Target, a bacterial PIN domain-containing protein: MSCFLDTHITIWLYEKRLDLLSEKAKQYIEKNDLFISPVVKLEIEYLFEIKKIKDNSETICNFLEKTIDLKIEKSSFPEIIKISLNEKWTRDPFDRIIVAHSKLKDYTLISKDKKINKNYFRTLY

Starting binder, a nanobody numbered sequentially along its chain: QVQLVESGGGLVQAEGSLRLSCLVSGDLYFLGNMGWYRQAPGKQREFVARIRSGGSIEYADSVRGRFTISKDNSKKTLYLQMGSLQPEDTAVYYCRLNGLGDYWGQGTQVTVSS

The predicted pose of the binder on its target:
């Protein structure tokens, strides 16, 4: 029904780098409603600011919303943070919040990150 | 790379019906906004109907109530059911996918005779 995309997956869709996604991930993305945590938008902006990507978060998120109906999920931030305090398997605050948000909604998370895959059983890559 | 192939066009009498089909192939081929446009001789291409990726459906005023857009995910096919056809519906009809990329079919001719 619904899934989250991590930051890299979101950027790869925008850049049309479909070669970086597995067939399973592509099929899942095509069949489900697409969400990102708000922290994914923040991470995209950070990557833009440090010149790792060419376009800012507003451009990327607006394009994906208009073309593939990507939405920013709107759960309570304090509830997400409460769960994120238990995600001690990483020191990356973006990953902690993204996984916590996915756990709160019990949504599949599309991600190639090996640590995320080991620590969230609903991760698909 | 996405490919779109229209079929179902032809000659039909006024007040008749046709169903157009658009077969879609390629990666993520149903991810995006899918629609139909048409171009009559000497006129600009105009919007006919669209299913947005979120599921909402839009029609041009000139076809509302007469045309129905639908899709079948298992057959990878977009449809346009055209009823109560009039001579002014005569045009080449194009399928469009506007998603991560913007793709058009080659078109299929619809001719409505009086």
């Amino acid at each position: 029904m619904s899934c989250f995309l991590d930051t890299h997956i979101t950027i790869w869709l925008y850049e049309k780098r479909l070669d970086l996604l597995s067939e399973k991930a592509k099929q899942y993305i095509e069949k489900n409603d697409l969400f990102i945590s708000p922290v994914v938008k923040l991470e995209i902006e950070y990557l833009f600011e440090i010149k790792k990507i060419k376009d800012n978060s507003e451009t990327i998120c607006n394009f994906l919303e208009k073309t593939i109906d990507l939405k920013i999920e709107k759960s309570s931030f304090p509830e997400i943070i409460k769960i994120s305090l238990n995600e001690k398997w990483t020191r990356d605050p973006f990953d902690r919040i993204i996984v916590a948000h996915s756990k709160l909604k019990d949504y599949t998370l599309i991600s190639k990150d090996k640590k995320i895959n080991k620590n969230y059983f609903r991760t698909l890559y | 790379q996405v490919q779109l192939v229209e079929s179902g066009g032809g000659l039909v009498q006024a007040e008749g019906s046709l169903r157009l089909s658009c077969l879609v192939s390629g990666d993520l081929y149903f991810l995006g906004n899918m629609g139909w446009y048409r171009q009559a001789p000497g006129k600009q291409r105009e919007f006919v109907a669209r299913i947005r990726s979120g599921g909402s459906i839009e029609y041009a005023d000139s076809v509302r109530g007469r045309f129905t857009i639908s899709k079948d995910n298992s057959k990878k096919t977009l449809y346009l059911q055209m009823g109560s056809l009039q001579p002014e519906d005569t045009a080449v009809y194009y399928c469009r996918l506007n998603g991560l990329g913007d793709y058009w079919g080659q078109g299929t001719q619809v001719t409505v005779s009086s």

The site was a mostly helical surface of the target, where hydrophobic L13, L18 and I68 lay among charged residues such as K16, K26 and E30. The nanobody met it mainly through CDR1, with help from S53 in CDR2 and L100 in CDR3. All structures and binding outcomes here came from prediction, not measurement. Each variant was built on and compared with the template, the best design up to that point.

## Variant 1

In Y29F+F30N+N98W, the predicted bond with the target was far weaker than in the template. CDR1 residues Y29 and F30 had packed against target E30 and hydrogen-bonded to it through their backbone, while N98 in CDR3 only grazed target T67. The variant could not be placed reliably, so its contacts offered no explanation.

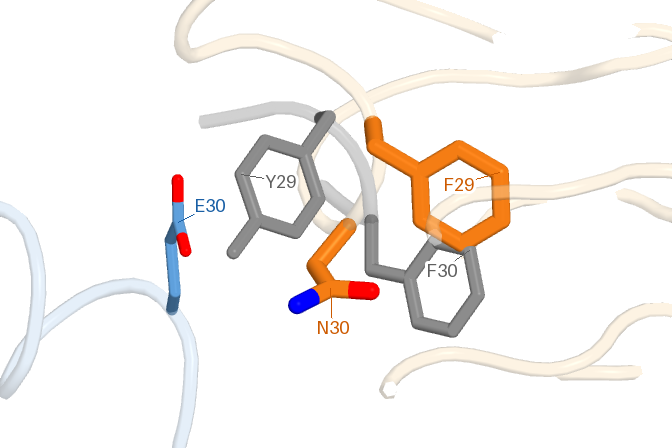
F30N and Y29F near target E30, with old side chains in gray, new ones in orange and target residues in blue. Each close-up shows one of several predicted models, with close polar atoms joined by dashes; only those that persist from model to model count as bonds in the text.

## Variant 2

In simulations of the complex, Y29N+N98H+G101E was predicted to bind much less favorably than the template. It removed the ring lying against target E30 and enlarged two CDR3 residues that had only brushed target T67 and K16. No dependable binding mode emerged.

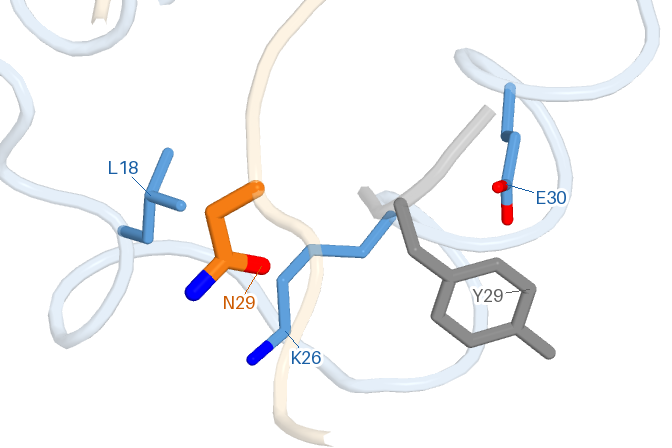
Y29N, laid onto the template's pose, with target L18, K26 and E30.

## Variant 3

G99T+L100F amounted to a large downgrade in predicted binding. Binder L100 had rested against target L13 and I68, with G99 skirting target F63 and T67. The bulkier pair may have crowded this patch, though the variant's placement was too uncertain to tell.

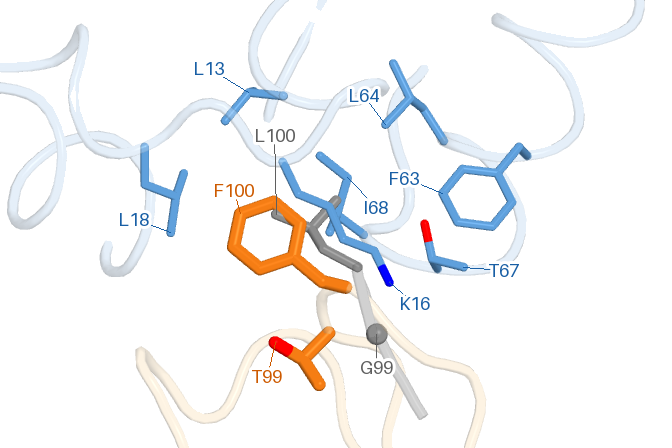
L100F and G99T among target L13, F63, T67 and I68.

## Variant 4

With N33K+G101D in place, predicted binding fell sharply. Binder D101 made a salt bridge with target K16, and L31 reached target I29, but K33 lost the asparagine's hydrogen bond to the target K66 backbone. Binder S53 also let go of target I68 and D69, and L100 of L13. These losses probably outweighed the gains.

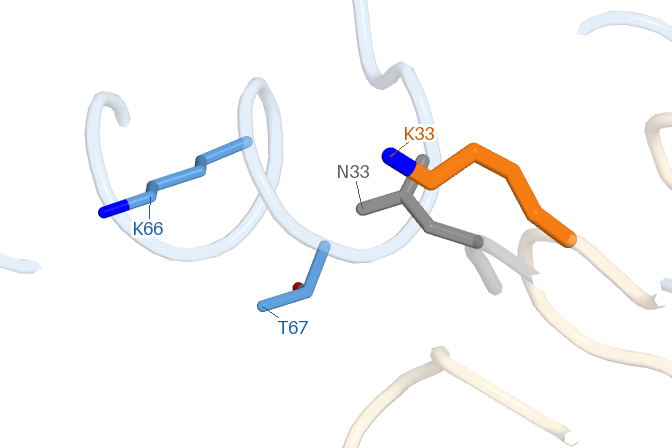
N33K beside target K66 and T67.

## Variant 5

Adding L31I+N98E+G101D was expected to make binding much weaker. Binder D101 again paired with target K16, but I31 lost the leucine's packing on target I68, and E98 found no lasting partner. The hydrogen bond from binder S53 to the target D69 backbone also disappeared.

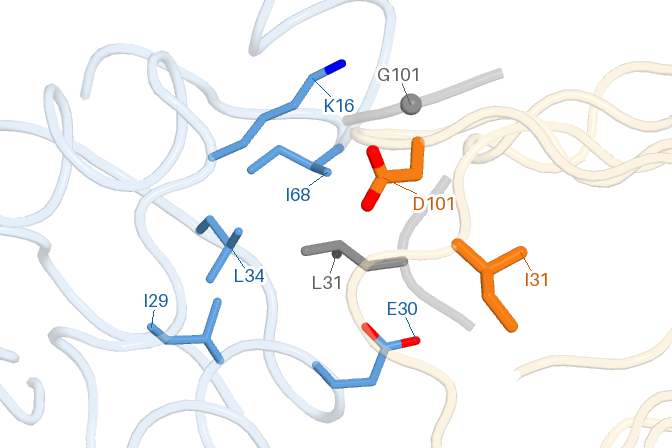
L31I and G101D with target K16, E30 and I68.

## Variant 6

In L28A+L31H+G54I, the modelled bond was far weaker than in the template. The two binder leucines had covered target L18, K26 and I68, while G54 in CDR2 sat at the edge of target D69. Losing hydrophobic cover may have mattered, but no trustworthy complex was obtained.

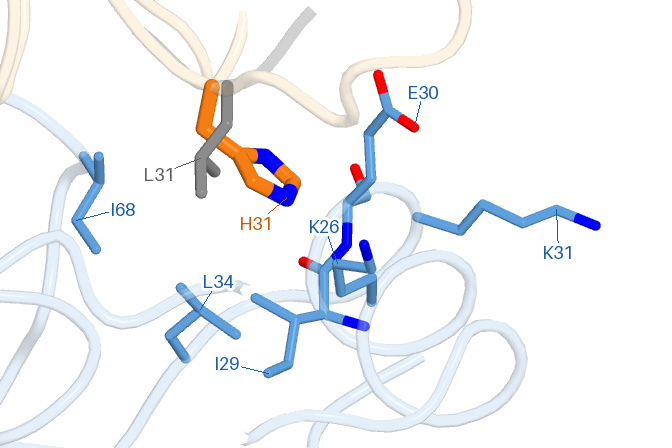
L31H, laid onto the template's pose, near target I29, L34 and I68.

## Variant 7

In simulations, D27W+F30H+G101L was computed to bind far less favorably than the template. Binder W27 gave up the aspartate's salt bridge with target K26 and lay against L18 and K26, which binder L28 no longer touched. L101 packed on target K16 and L18, but binder positions 30 and 33 lost their hydrogen bonds to target E30 and K66. The added bulk seemed to displace existing contacts.

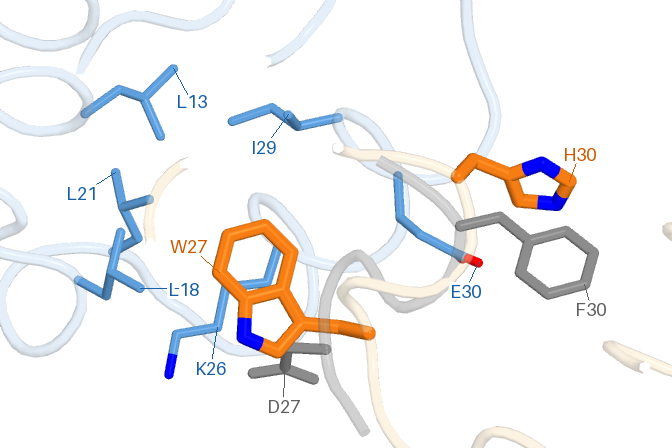
D27W and F30H near target L18, K26 and E30, with the template laid onto the new pose.

## Variant 8

L28R+F30W+G101A was a major downgrade in computed binding. It put a positive charge where binder L28 had met target L18 and K26, and larger side chains beside target E30 and K16. Repulsion from K26 was plausible, but the pose was too uncertain to check.

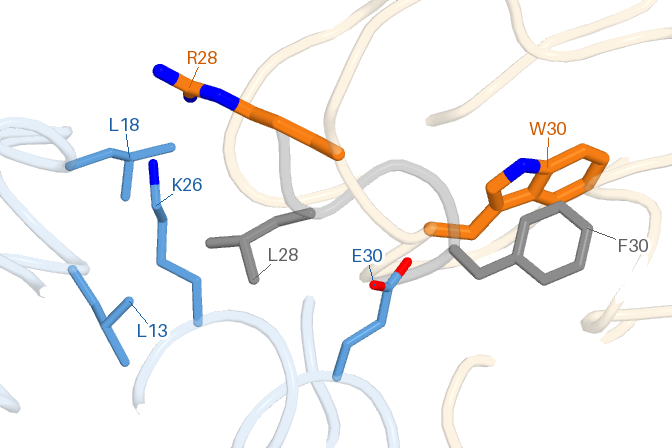
L28R and F30W, laid onto the template's pose, with target L18, K26 and E30.

## Variant 9

With L31I+G101D in place, predicted binding dropped steeply. The contacts did not explain this: binder I31 kept target I68 and added I29, and D101 formed a salt bridge with target K16. That bridge had now accompanied large losses with different partner mutations, although G101D was never tested alone.

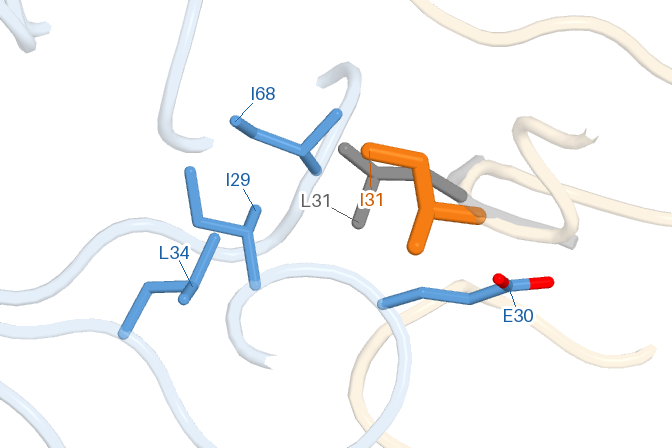
L31I among target I29, E30, L34 and I68.

## Variant 10

Adding L28Y+Y29D was predicted to weaken binding greatly. A larger ring replaced the leucine on target L18 and K26, and an acid replaced the tyrosine on target E30. The two acids may have repelled each other, but there was no reliable structure to confirm it.

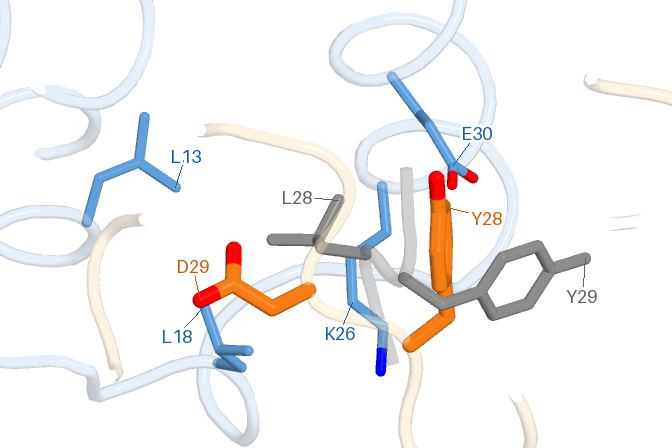
L28Y and Y29D, laid onto the template's pose, with target L18, K26 and E30.

## Variant 11

In L28N+N98W, the computed bond was much weaker than in the template. The variant made the residue covering target L18 and K26 polar and put a large ring near target T67. Its position on the target remained unresolved, so neither mutation could be singled out.

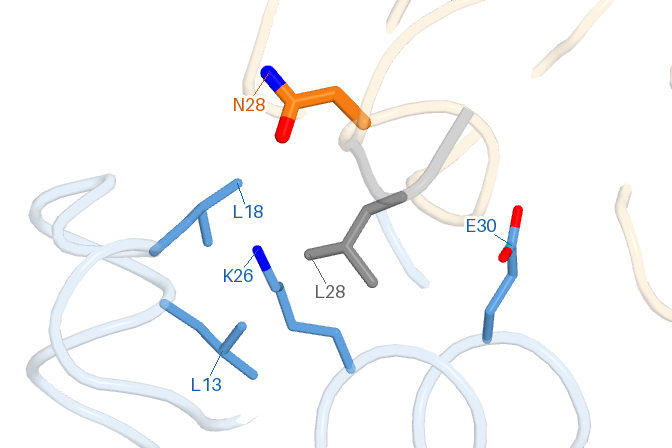
L28N, laid onto the template's pose, near target L13, L18 and K26.

## Variant 12

In simulations, L28P+Y29F+L31K was predicted to bind more favorably than the template, and replaced it. Binder P28 withdrew from target L18 and K26, while F29 took over L18 and packed on target I29 and E30. Where leucine had simply packed on target I68, binder K31 lay along E30, L34 and I68 and hydrogen-bonded to the backbone of I29, E30 and N32.

Lysine likely suited this spot because its carbon chain can cover hydrophobic residues while its amine reaches backbone carbonyls, though its effect was not isolated. The gain came despite binder D27 losing its salt bridge with target K26. Binder S53 moved its hydrogen bond from target D69 to I68.

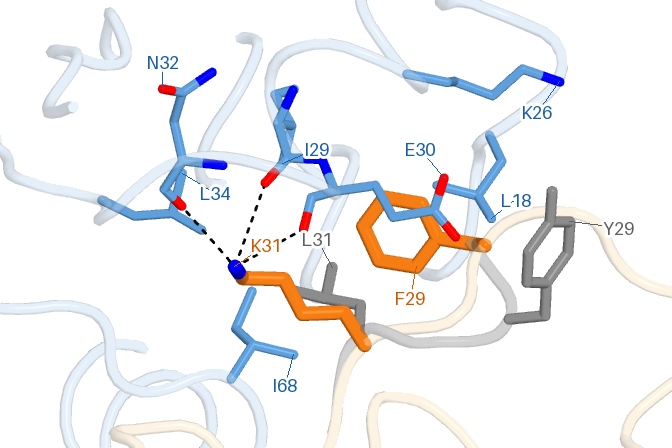
L31K and Y29F with target L18, I29, E30, N32, L34 and I68.

## Variant 13

P28G+F29L was an upgrade to predicted binding and became the template, with binder K31 retained. G28, like the proline, made only glancing contact. Binder L29 kept target L18 and E30 and exchanged I29 for K26. Binder K31 shifted from target E30 to pack on I29, and S53 now hydrogen-bonded to the backbone of target T67 and D69 instead of I68. A more flexible loop and a smaller hydrophobic side chain may together have let CDR1 settle closer.

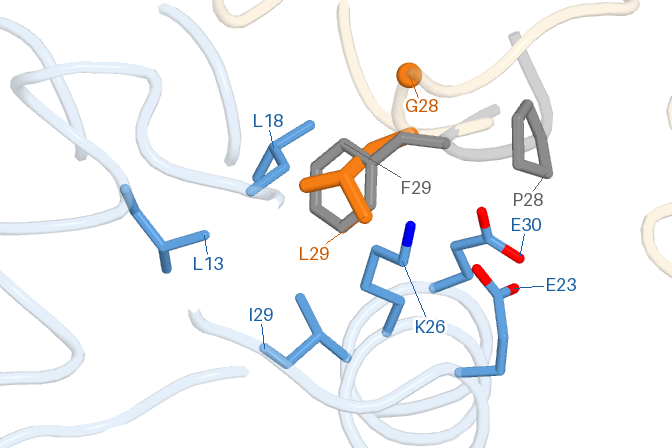
F29L and P28G near target L18, K26, I29 and E30.

## Variant 14

With L29Y+F30N+G54N in place, modelled binding fell a long way. Binder N30 added a hydrogen bond to target E30, and N54 only skimmed target E65 and D69. However, Y29 lost the leucine's packing on target L18, K26 and E30, and binder K31 slipped from target I29 toward E30. One extra polar bond apparently could not compensate.

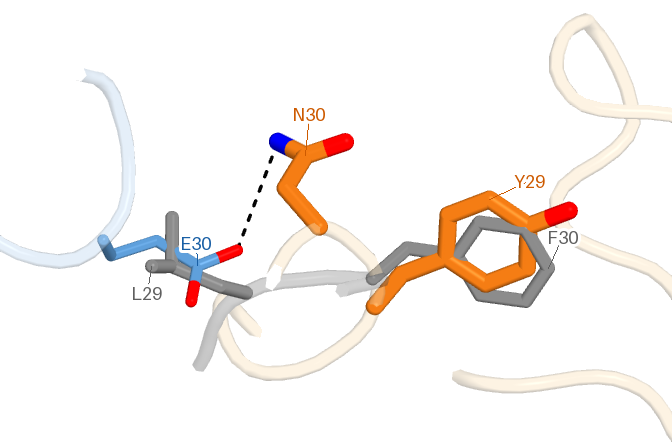
L29Y and F30N beside target E30, with the template laid onto the new pose.

## Variant 15

Adding S53F+L100R was expected to loosen binding considerably. It removed the serine hydroxyl beside the backbone of target T67 and D69, and put a charge where leucine had covered target L13 and I68. Both looked like poor chemical matches, though the prediction gave no credible pose.

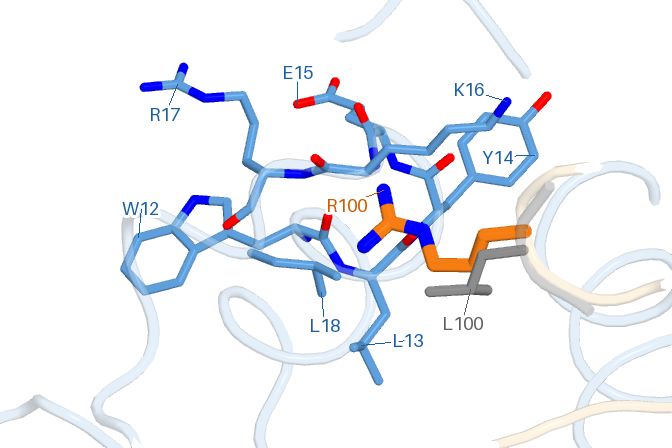
L100R, laid onto the template's pose, near target L13, K16 and L18.

## Variant 16

In N33D+G99Y, the predicted bond was far weaker than in the template. Binder Y99 gained packing on target I68, and L100 on F63. But D33 lost the hydrogen bond to the target K66 backbone, probably because aspartate lacks asparagine's amide donor. Binder S53 also lost both of its hydrogen bonds.

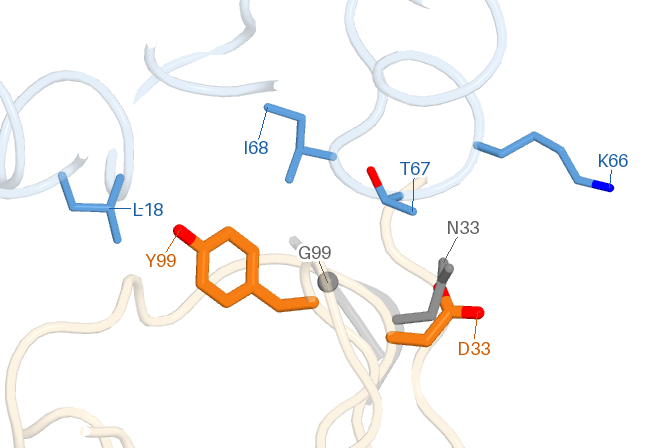
G99Y and N33D with target K66, T67 and I68.

## The final design

The best design was variant 13, which carried L28G+Y29L+L31K relative to the start. It had a confidently modelled interface and was predicted to bind far better than the starting nanobody.

Final sequence: QVQLVESGGGLVQAEGSLRLSCLVSGDGLFKGNMGWYRQAPGKQREFVARIRSGGSIEYADSVRGRFTISKDNSKKTLYLQMGSLQPEDTAVYYCRLNGLGDYWGQGTQVTVSS

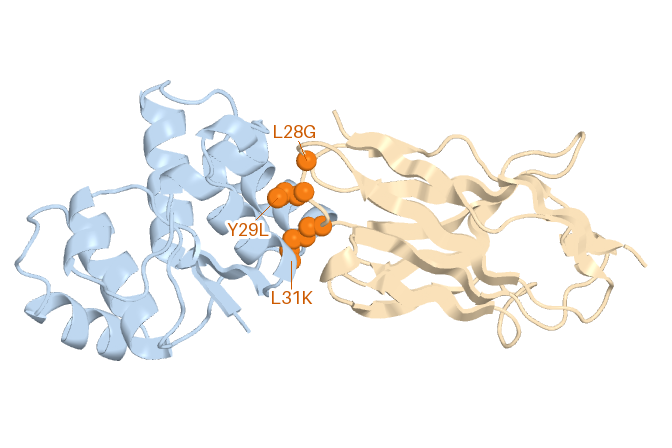
The final complex, with the target in pale blue, the binder in pale orange and side chains that differ from the start as orange spheres.

## What the target wants

The predictions favored hydrophobic cover combined with hydrogen bonds to the target's backbone. In the binder, that meant leucine at 29 against target L18, K26 and E30, next to a glycine at 28, and leucine at 100 against L13 and I68. The backbone bonds came from lysine at 31 (to target I29 and N32, with packing on I29, L34 and I68), asparagine at 33 (to K66) and serine at 53 (to T67 and D69). Target E30 was held by the backbone of binder F30 and a salt bridge from framework K76.

The predictions disfavored variants that replaced binder F30, N33, S53 or L100, or enlarged positions 54, 98, 99 or 101, even when a salt bridge to target K16 resulted. Since every variant combined mutations, these preferences applied to the combinations tried and remained inferences for any single position.